# Nanobody variants against a Pseudonocardia ferredoxin subunit

The target was the ferredoxin subunit of phenylpropionate dioxygenase from Pseudonocardia.

Target sequence: MSDQDDERWTTAGRVGDLAEGEAVLVTSPGCPARALFLAGGDYFALDDVCSHGKSSLSEGFVEGTAVECVLHGALFDLRTGKALTMPATVPMTTYPVRVSDGEILVRDRPHEN

Starting nanobody: EVQLQASGGGLVQAGGSLRLSCAASRSIASSLYLGWYRQAPGKQRELVASIFRRGRKYYPDSVKGRFAISRDNAENTVYLQMNSLKPEDTAVYYCNTITGSLTEFWGQGTQVTVSS

Computed backbone of the complex, before any changes:
Amino acid sequence: MSDQDDERWTTAGRVGDLAEGEAVLVTSPGCPARALFLAGGDYFALDDVCSHGKSSLSEGFVEGTAVECVLHGALFDLRTGKALTMPATVPMTTYPVRVSDGEILVRDRPHEN
Amino acid sequence: EVQLQASGGGLVQAGGSLRLSCAASRSIASSLYLGWYRQAPGKQRELVASIFRRGRKYYPDSVKGRFAISRDNAENTVYLQMNSLKPEDTAVYYCNTITGSLTEFWGQGTQVTVSS
């Protein structure tokens, strides 16, 4: 049995809509706002609200496979959600991403810890 | 592997200024992040300034308007200009970097002492 068959997935758009280093906001009823990034040739999905609060990561700046939160001077690893710089210590929640028939899909249920 | 060495600390009277330097053993041009931190006895290390690869800078409210971070990629050095110093700024000051591979390196500290 595949977890993918029993899970809800939200479209984040189509392959080609995003350039390297860009992000798009992903919304779905019952889910927090999430950000989808194209970085290092791969897609990553995280909660959109920085763990310090009030700042949108989809509006942040991507460098390599990390994103900076513009409000608090924090840098997060897009691959793992790990906070890379003090004062940030709480990791961001991350979400599985898959591409199916050119459509980018973000799983509503996050990666398990 | 990046080795960092902070220097330029010393004793200064309140209201005075100091400029700290953090020399890197390798190029910092591709570093994603360079930060200045301080730690007073019995306190946790705290961020006082940071500069990202794109040039955006961040300062906490406690030092905003008094401290300025800058980088010189040709000299592999990051600086912290500290103005209007207060006794509360007394601490050991450290620099760090996050490289393009997302690896963190810390320098040895330099003591800053601000007398009233």
């Amino acid at each position: 049995m595949s977890d993918q068959d029993d899970e809800r997935w939200t479209t984040a758009g189509r392959v080609g809509d995003l350039a390297e280093g860009e992000a798009v906001l992903v919304t779905s009823p019952g889910c927090p706002a999430r950000a989808l990034f194209l970085a290092g040739g791969d897609y990553f999905a995280l909660d959109d609200v920085c763990s310090h609060g009030k700042s949108s990561l989809s509006e942040g700046f991507v460098e390599g496979t990390a994103v900076e939160c513009v409000l608090h001077g924090a840098l997060f690893d897009l691959r793992t959600g790990k906070a890379l710089t003090m004062p940030a210590t709480v990791p961001m929640t991350t979400y599985p991403v898959r591409v199916s028939d050119g459509e980018i899909l973000v799983r509503d249920r996050p990666h398990e810890n | 592997e990046v080795q960092l060495q902070a220097s330029g600390g010393g004793l200064v009277q309140a209201g005075g200024s100091l400029r700290l330097s953090c020399a890197a053993s390798r190029s910092i041009a591709s570093s994603l992040y360079l930060g200045w931190y301080r730690q007073a006895p019995g306190k946790q290390r705290e961020l006082v300034a940071s500069i990202f690869r794109r040039g955006r800078k961040y300062y906490p409210d406690s030092v905003k308007g008094r401290f300025a971070i800058s980088r010189d990629n040709a000299e592999n050095t990051v600086y912290l200009q500290m103005n209007s110093l207060k006794p509360e700024d007394t601490a050991v000051y450290y620099c760090n970097t996050i490289t393009g591979s997302l690896t963190e390196f810390w320098g040895q500290g330099t003591q800053v002492t601000v007398s009233s």

The site on the target comprised strand residues A66, E68, C69, G73, A74, L75 and D77, and loop residues F61, E63, T65, V70, L71, H72, L84, T85 and M86, a mix of acidic groups and nonpolar surface. All structures and outcomes here were computed, and none was confirmed by experiment.

Numbering is sequential along each chain and follows no antibody scheme. Each variant was made from the best design so far, called the template, and compared with it.

## 1. L102F

L102F, in the binder's CDR3, improved predicted binding. Leucine had rested against target D77 and L84; phenylalanine kept both and also reached A66, suggesting that the ring filled this patch more fully. Elsewhere, binder L32 gained contact with target L75, and binder Y58 with target L71. This variant became the template.

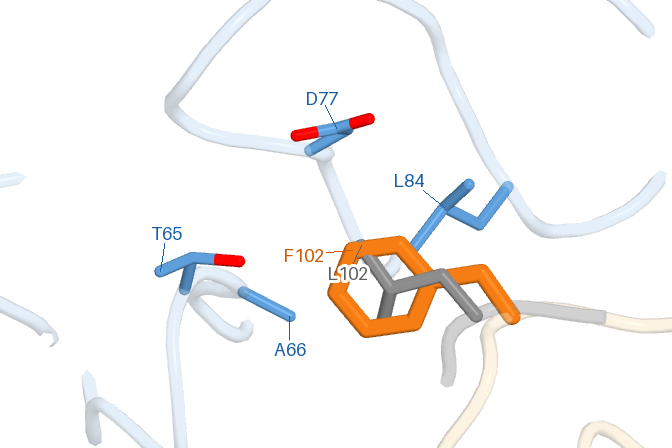
L102F beside target T65, A66, D77 and L84, with the old side chain gray, the new one orange and target residues blue. In every panel, a dashed line is a polar contact in that particular model; the description keeps to bonds found in a majority of the models.

## 2. S50R, R53T, I98V

With S50R and R53T in CDR2 and I98V in CDR3, the variant ranked far worse and could not be placed reliably on the target. In the template, binder S50 grazed target G73, R53 formed a salt bridge with target E63, and I98 lay against target L84 and T85. Crowding, lost charge pairing or thinner packing could each have contributed.

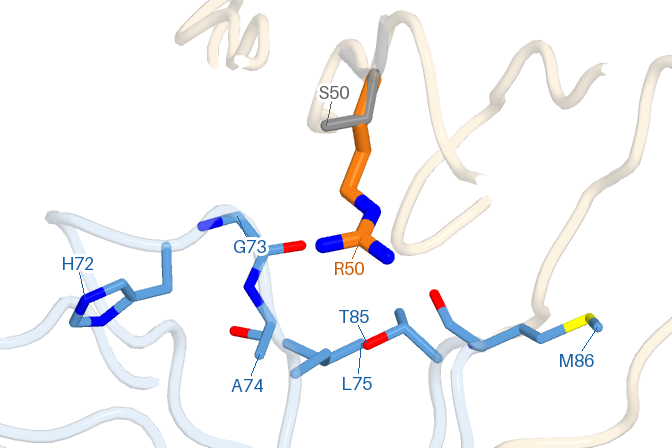
S50R laid onto the template's pose, near target H72, G73, L75 and T85.

## 3. F52P, F102L

Combining F52P in CDR2 with the reversion F102L reduced predicted binding. Proline kept the ring's contacts with target E68 and G73 but lost L75, while leucine retained the partners of F102. CDR2 appeared to rearrange: binder R54 and G55 gained backbone hydrogen bonds with target E68, R56 lost its salt bridge to E68 and its contact with target F61, and Y58 left target L71.

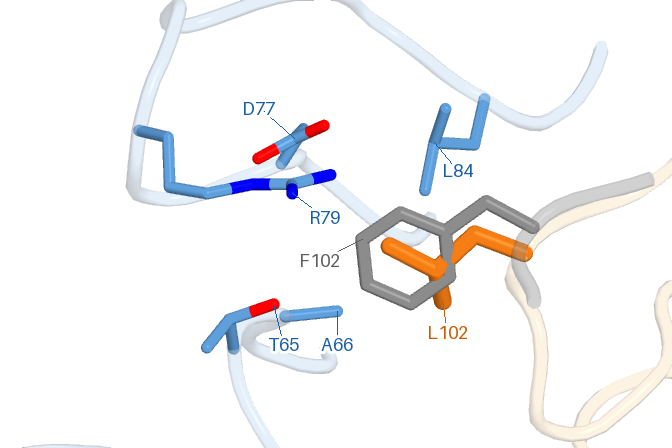
F102L beside target A66, D77 and L84.

## 4. S50Y, R54K, Y58T

The CDR2 changes S50Y, R54K and Y58T were together predicted to be highly damaging, and no dependable binding geometry emerged. Binder Y58 had covered target L71, H72 and G73, and R54 had paired with target E63. Threonine may have been too short for that loop, or tyrosine too bulky at position 50, beside target G73.

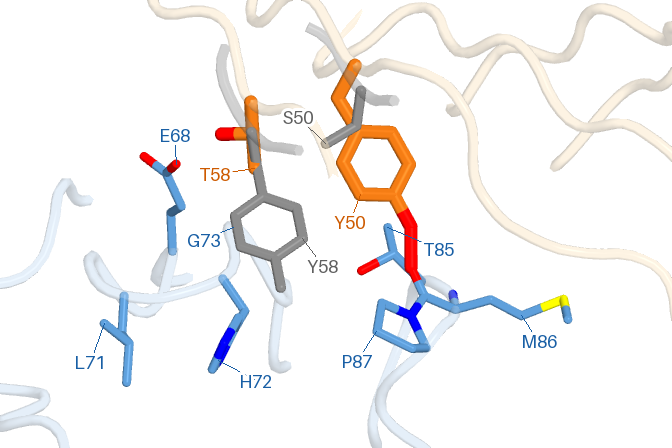
Y58T and S50Y with target L71, H72, G73 and M86.

## 5. Y33W

Y33W, in CDR1, ranked worse. Tyrosine had touched target T85; tryptophan kept that contact, added L75 and formed a hydrogen bond with the backbone of G73. These added contacts did not explain the decline.

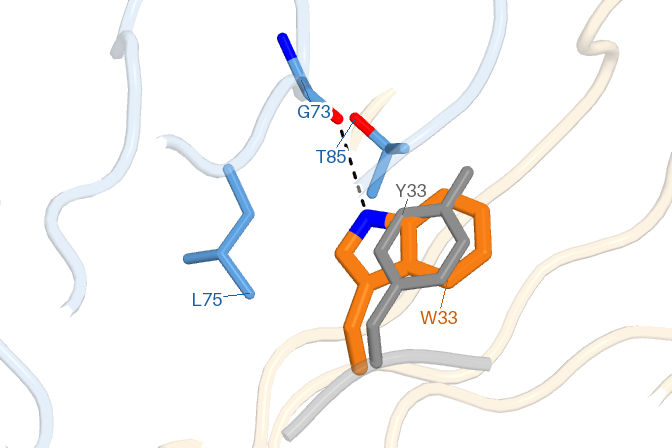
Y33W beside target G73, L75 and T85.

## 6. R53Q, Y58S

The variant carrying R53Q and Y58S was predicted to bind worse. Neutral glutamine gave up the salt bridge and only brushed target E63, while serine reduced the tyrosine's coverage of target L71 through G73 to a glancing touch on G73. Binder R54 traded its own salt bridge with E63 for a backbone hydrogen bond, and binder L32 and I98 lost target L75 and L84, respectively. Either change could have been responsible.

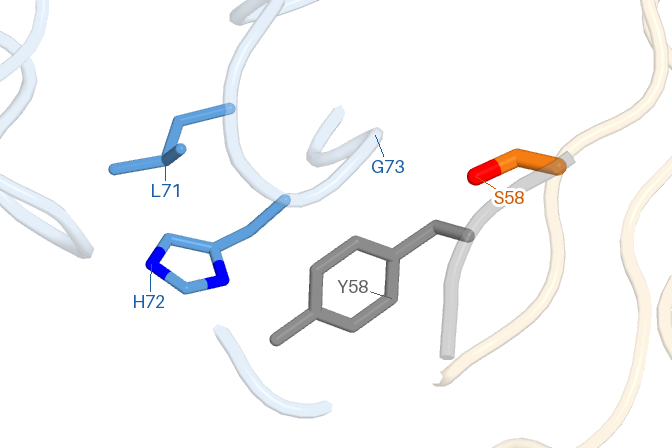
Y58S next to target L71, H72 and G73.

## 7. Y33N, R53Y

Predicted binding was greatly reduced by Y33N with R53Y, and the complex was too uncertain to show new contacts. The pair removed a ring from beside target T85 and a positive charge from beside target E63, both plausible costs.

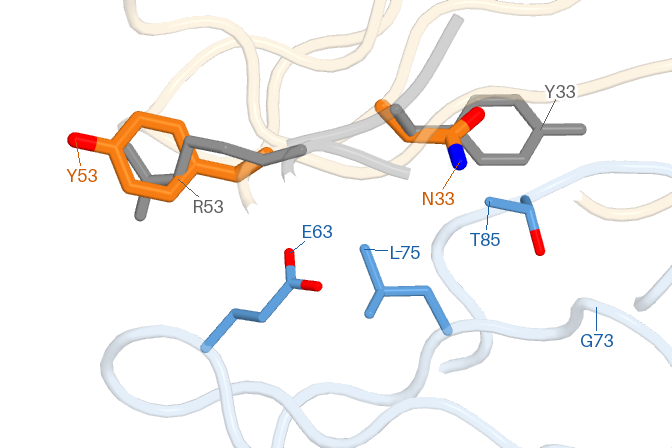
Y33N and R53Y with target E63, G73, L75 and T85.

## 8. F102Y

F102Y ranked far worse. Phenylalanine had sat against target A66, D77 and L84, whereas the tyrosine variant had no trustworthy placement. The only addition was a hydroxyl, which perhaps lacked room or would have been buried without a hydrogen-bond partner.

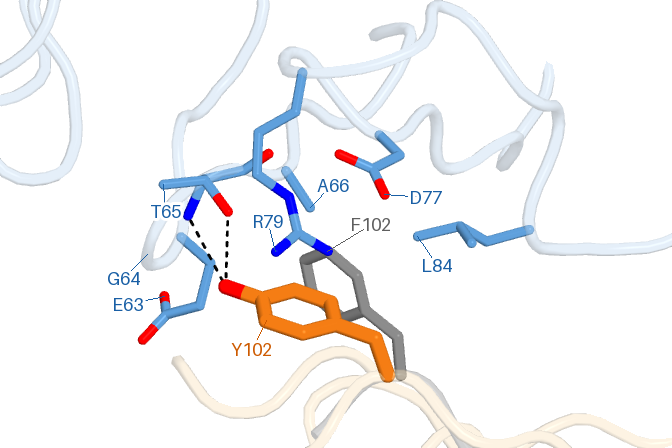
F102Y among target T65, A66, D77, R79 and L84.

## 9. F102I

F102I was predicted to be damaging. Isoleucine held on to target L84 but lost A66 and D77, and binder framework residue Y37 lost its hydrogen bond to the backbone of target M86. The shorter, branched side chain apparently could not span the surface that the ring had covered.

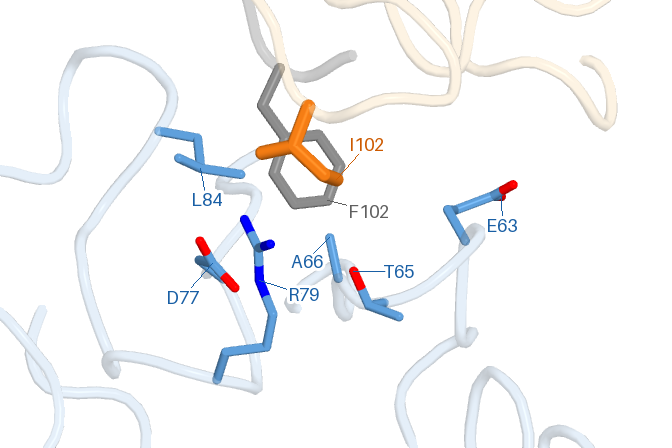
F102I near target A66, D77 and L84.

## 10. T99D, F102L

The CDR3 pair T99D and F102L reduced predicted binding. Position 99 made no persistent target contact before or after, while leucine kept target D77 and L84 but lost A66. Binder L32, R45 and I98 also parted from target L75, M86 and T85, respectively. Since F102L undid variant 1, it was the likelier cause.

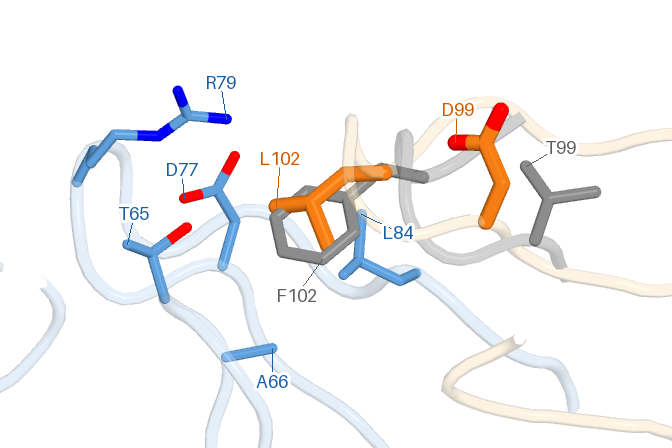
F102L and T99D with target A66, D77 and L84.

## 11. F52S

F52S was predicted to bind far worse, leaving no credible model of the complex. Binder F52 had lain across target E68, G73 and L75. A small polar serine could replace little of that surface, which suggested that the ring was a main anchor.

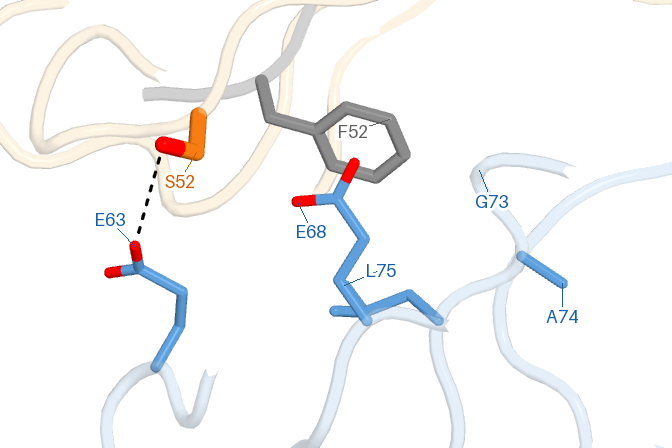
F52S beside target E68, G73, A74 and L75.

## 12. F52I, Y58M

Together, F52I and Y58M ranked far worse, and the binder's position was unresolved. The original rings had covered target E68, L75 and the stretch from L71 to G73. Both replacements were hydrophobic, so nonpolar character alone seemed insufficient at one or both positions.

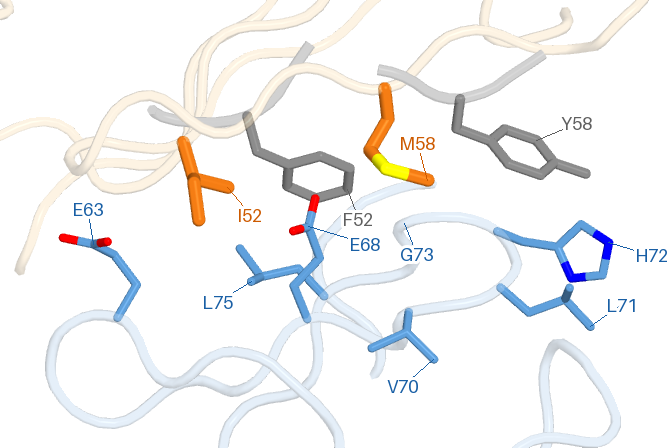
Y58M and F52I with target E68, L71, H72, G73 and L75.

## 13. Y33N, S50F, R53L

The combination of Y33N, S50F and R53L was predicted to be severely damaging and gave no reliable structure. It took away the ring on target T85, added bulk near target G73 and removed the charge paired with target E63. As in variants 2 and 4, a large residue at binder position 50 came with other changes, so its own effect remained unknown.

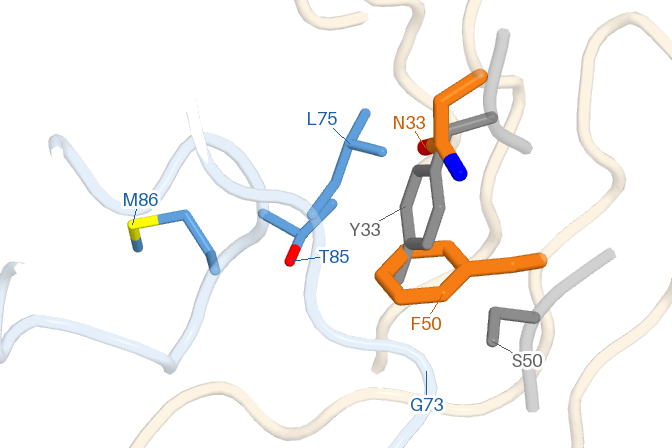
Y33N and S50F near target G73, L75, T85 and M86.

## 14. R53K, E104S

R53K with the CDR3 change E104S was predicted to be advantageous. Lysine preserved both the packing and the salt bridge with target E63. Binder E104 had only skimmed target L84, and serine made no lasting contact. The contacts offered no clear explanation, although shedding a negative charge may have suited this acidic site. Both changes were carried into the template.

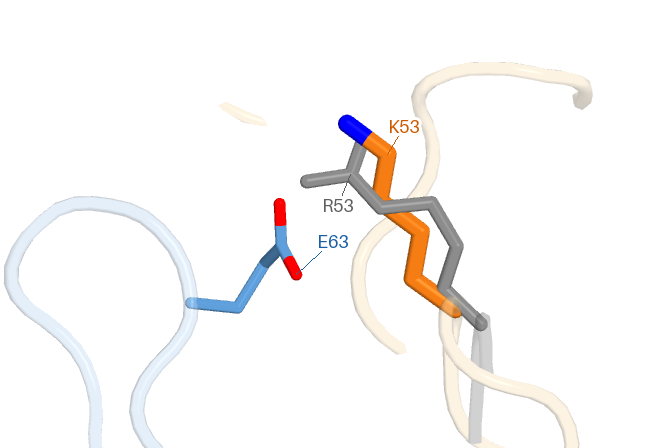
R53K beside target E63.

## 15. Y33W, R56Q, G100I

Predicted binding improved with Y33W, R56Q and G100I, one change in each CDR. Tryptophan again kept target T85 and added L75 and a hydrogen bond to the G73 backbone. Glutamine stayed against target V70 but gave up arginine's salt bridge with E68 and its hydrogen bonds to the C69 and V70 backbone. Position 100 had no consistent target contact in either form. Binder L47 gained target G73 and F52 gained target V70, while I98 lost target T85.

Because Y33W alone had ranked worse on the earlier template, either its effect depended on context or the other changes outweighed it. This variant became the template.

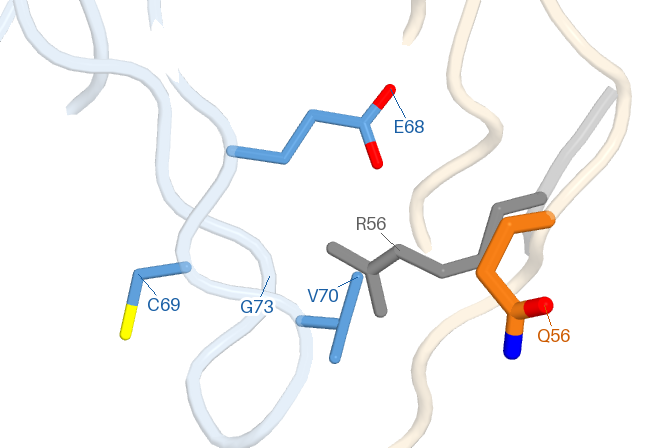
R56Q with target E68, C69, V70 and G73.

## 16. R54T, Y58A

R54T with Y58A ranked worse. In this template, binder R54 lay against target F61 and E68 and formed a salt bridge with the latter; threonine kept the packing but offered a hydrogen bond instead. Alanine only skirted target V70 through G73, where tyrosine had made fuller contact. Binder Q56 gained target F61, and F102 lost target T65. The missing charge, the missing ring or both probably mattered.

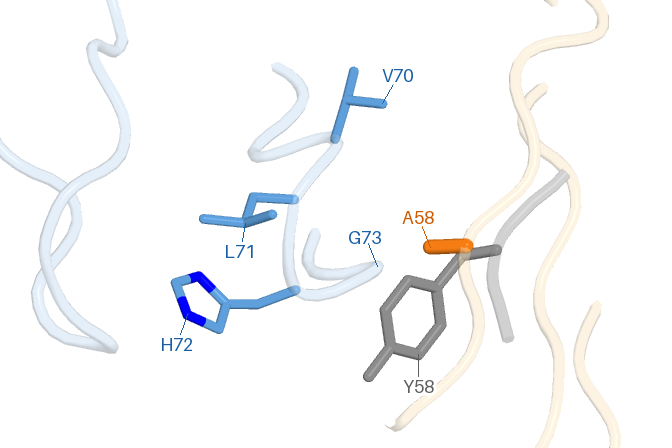
Y58A near target V70, L71, H72 and G73.

## 17. L32W, F52I, F102V

With L32W in CDR1, F52I and F102V, predicted binding was sharply reduced, and no convincing arrangement was found. Binder L32 had touched target L75, F52 had spread over target E68, V70 and G73 through L75, and F102 had covered target T65, A66, D77 and L84. Losing both rings was a likely cost, though the bulkier tryptophan could also have interfered.

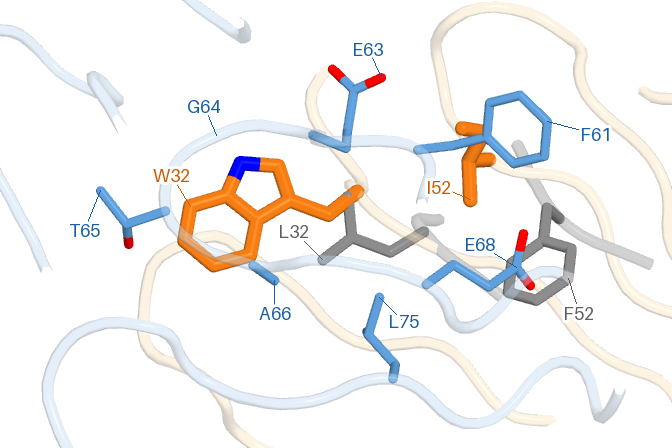
F52I and L32W with target F61, E63, E68 and L75.

## 18. T99D

T99D was predicted to be tolerated, ranking about the same. Neither threonine nor aspartate engaged the target consistently, although binder Q56 lost contact with target V70. This supported reading F102L as the cost in variant 10. The template was kept without the change.

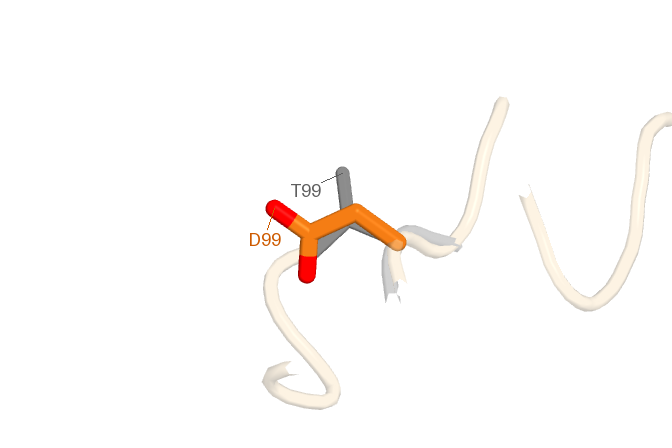
T99D, with no target residue close enough to be drawn.

## 19. L32Y, F52H, K53L

The variant with L32Y, F52H and K53L was predicted to bind far worse, and its contacts could not be assigned with confidence. It enlarged the side chain beside target L75, put a smaller, more polar ring at position 52 and removed the charge paired with target E63. These possible costs could not be separated.

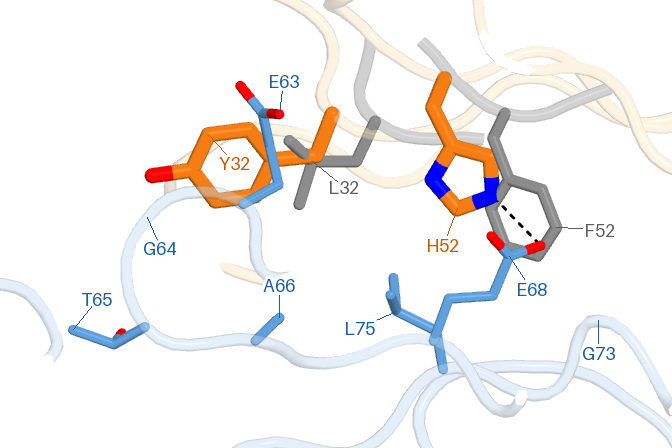
F52H and L32Y beside target E63, E68, G73 and L75.

## The final design and what the predictions favored

Variant 15 was the best overall, carrying Y33W, R53K, R56Q, G100I, L102F and E104S. It ranked far better than the start, and its interface was predicted with moderate confidence.

Final sequence: EVQLQASGGGLVQAGGSLRLSCAASRSIASSLWLGWYRQAPGKQRELVASIFKRGQKYYPDSVKGRFAISRDNAENTVYLQMNSLKPEDTAVYYCNTITISFTSFWGQGTQVTVSS

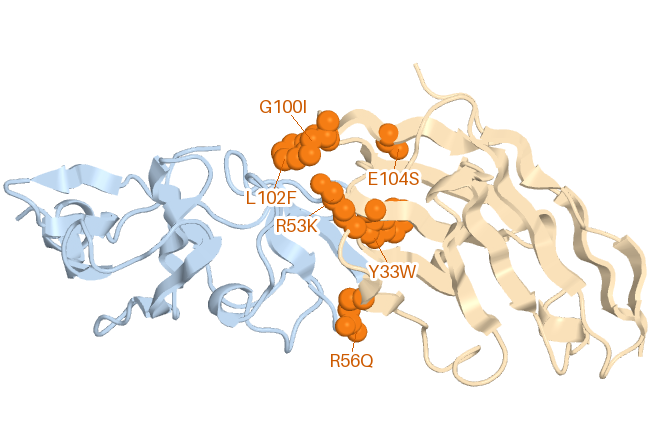
The whole final complex, with the target pale blue, the binder pale orange and side chains that differ from the start as orange spheres.

The predictions most clearly favored phenylalanine at binder position 52, over target E68, V70 and G73 through L75, and at position 102, over target T65, A66, D77 and L84. They also appeared to favor tyrosine at 58 against target L71 through G73, a positive side chain at 53 for target E63, and possibly arginine at 54 for target E68, although those positions were only changed alongside others.

Around this core, binder L32 and W33 met target L75, and I98 met target L84. Framework residues Y37, R45 and W106 gathered on target M86 but were never varied. Tryptophan at 33 was part of an improvement only in combination, the salt bridge from 56 was dispensable in that same combination, and position 99 accepted aspartate.

The changes to avoid, by these predictions, were serine at 52 and tyrosine, isoleucine or leucine at 102. Every combination that replaced F52 or Y58, neutralized position 53 or enlarged S50 also ranked worse. Overall, the predictions favored closely fitting aromatic rings on the target's strands and loops, with positive charge beside its glutamates.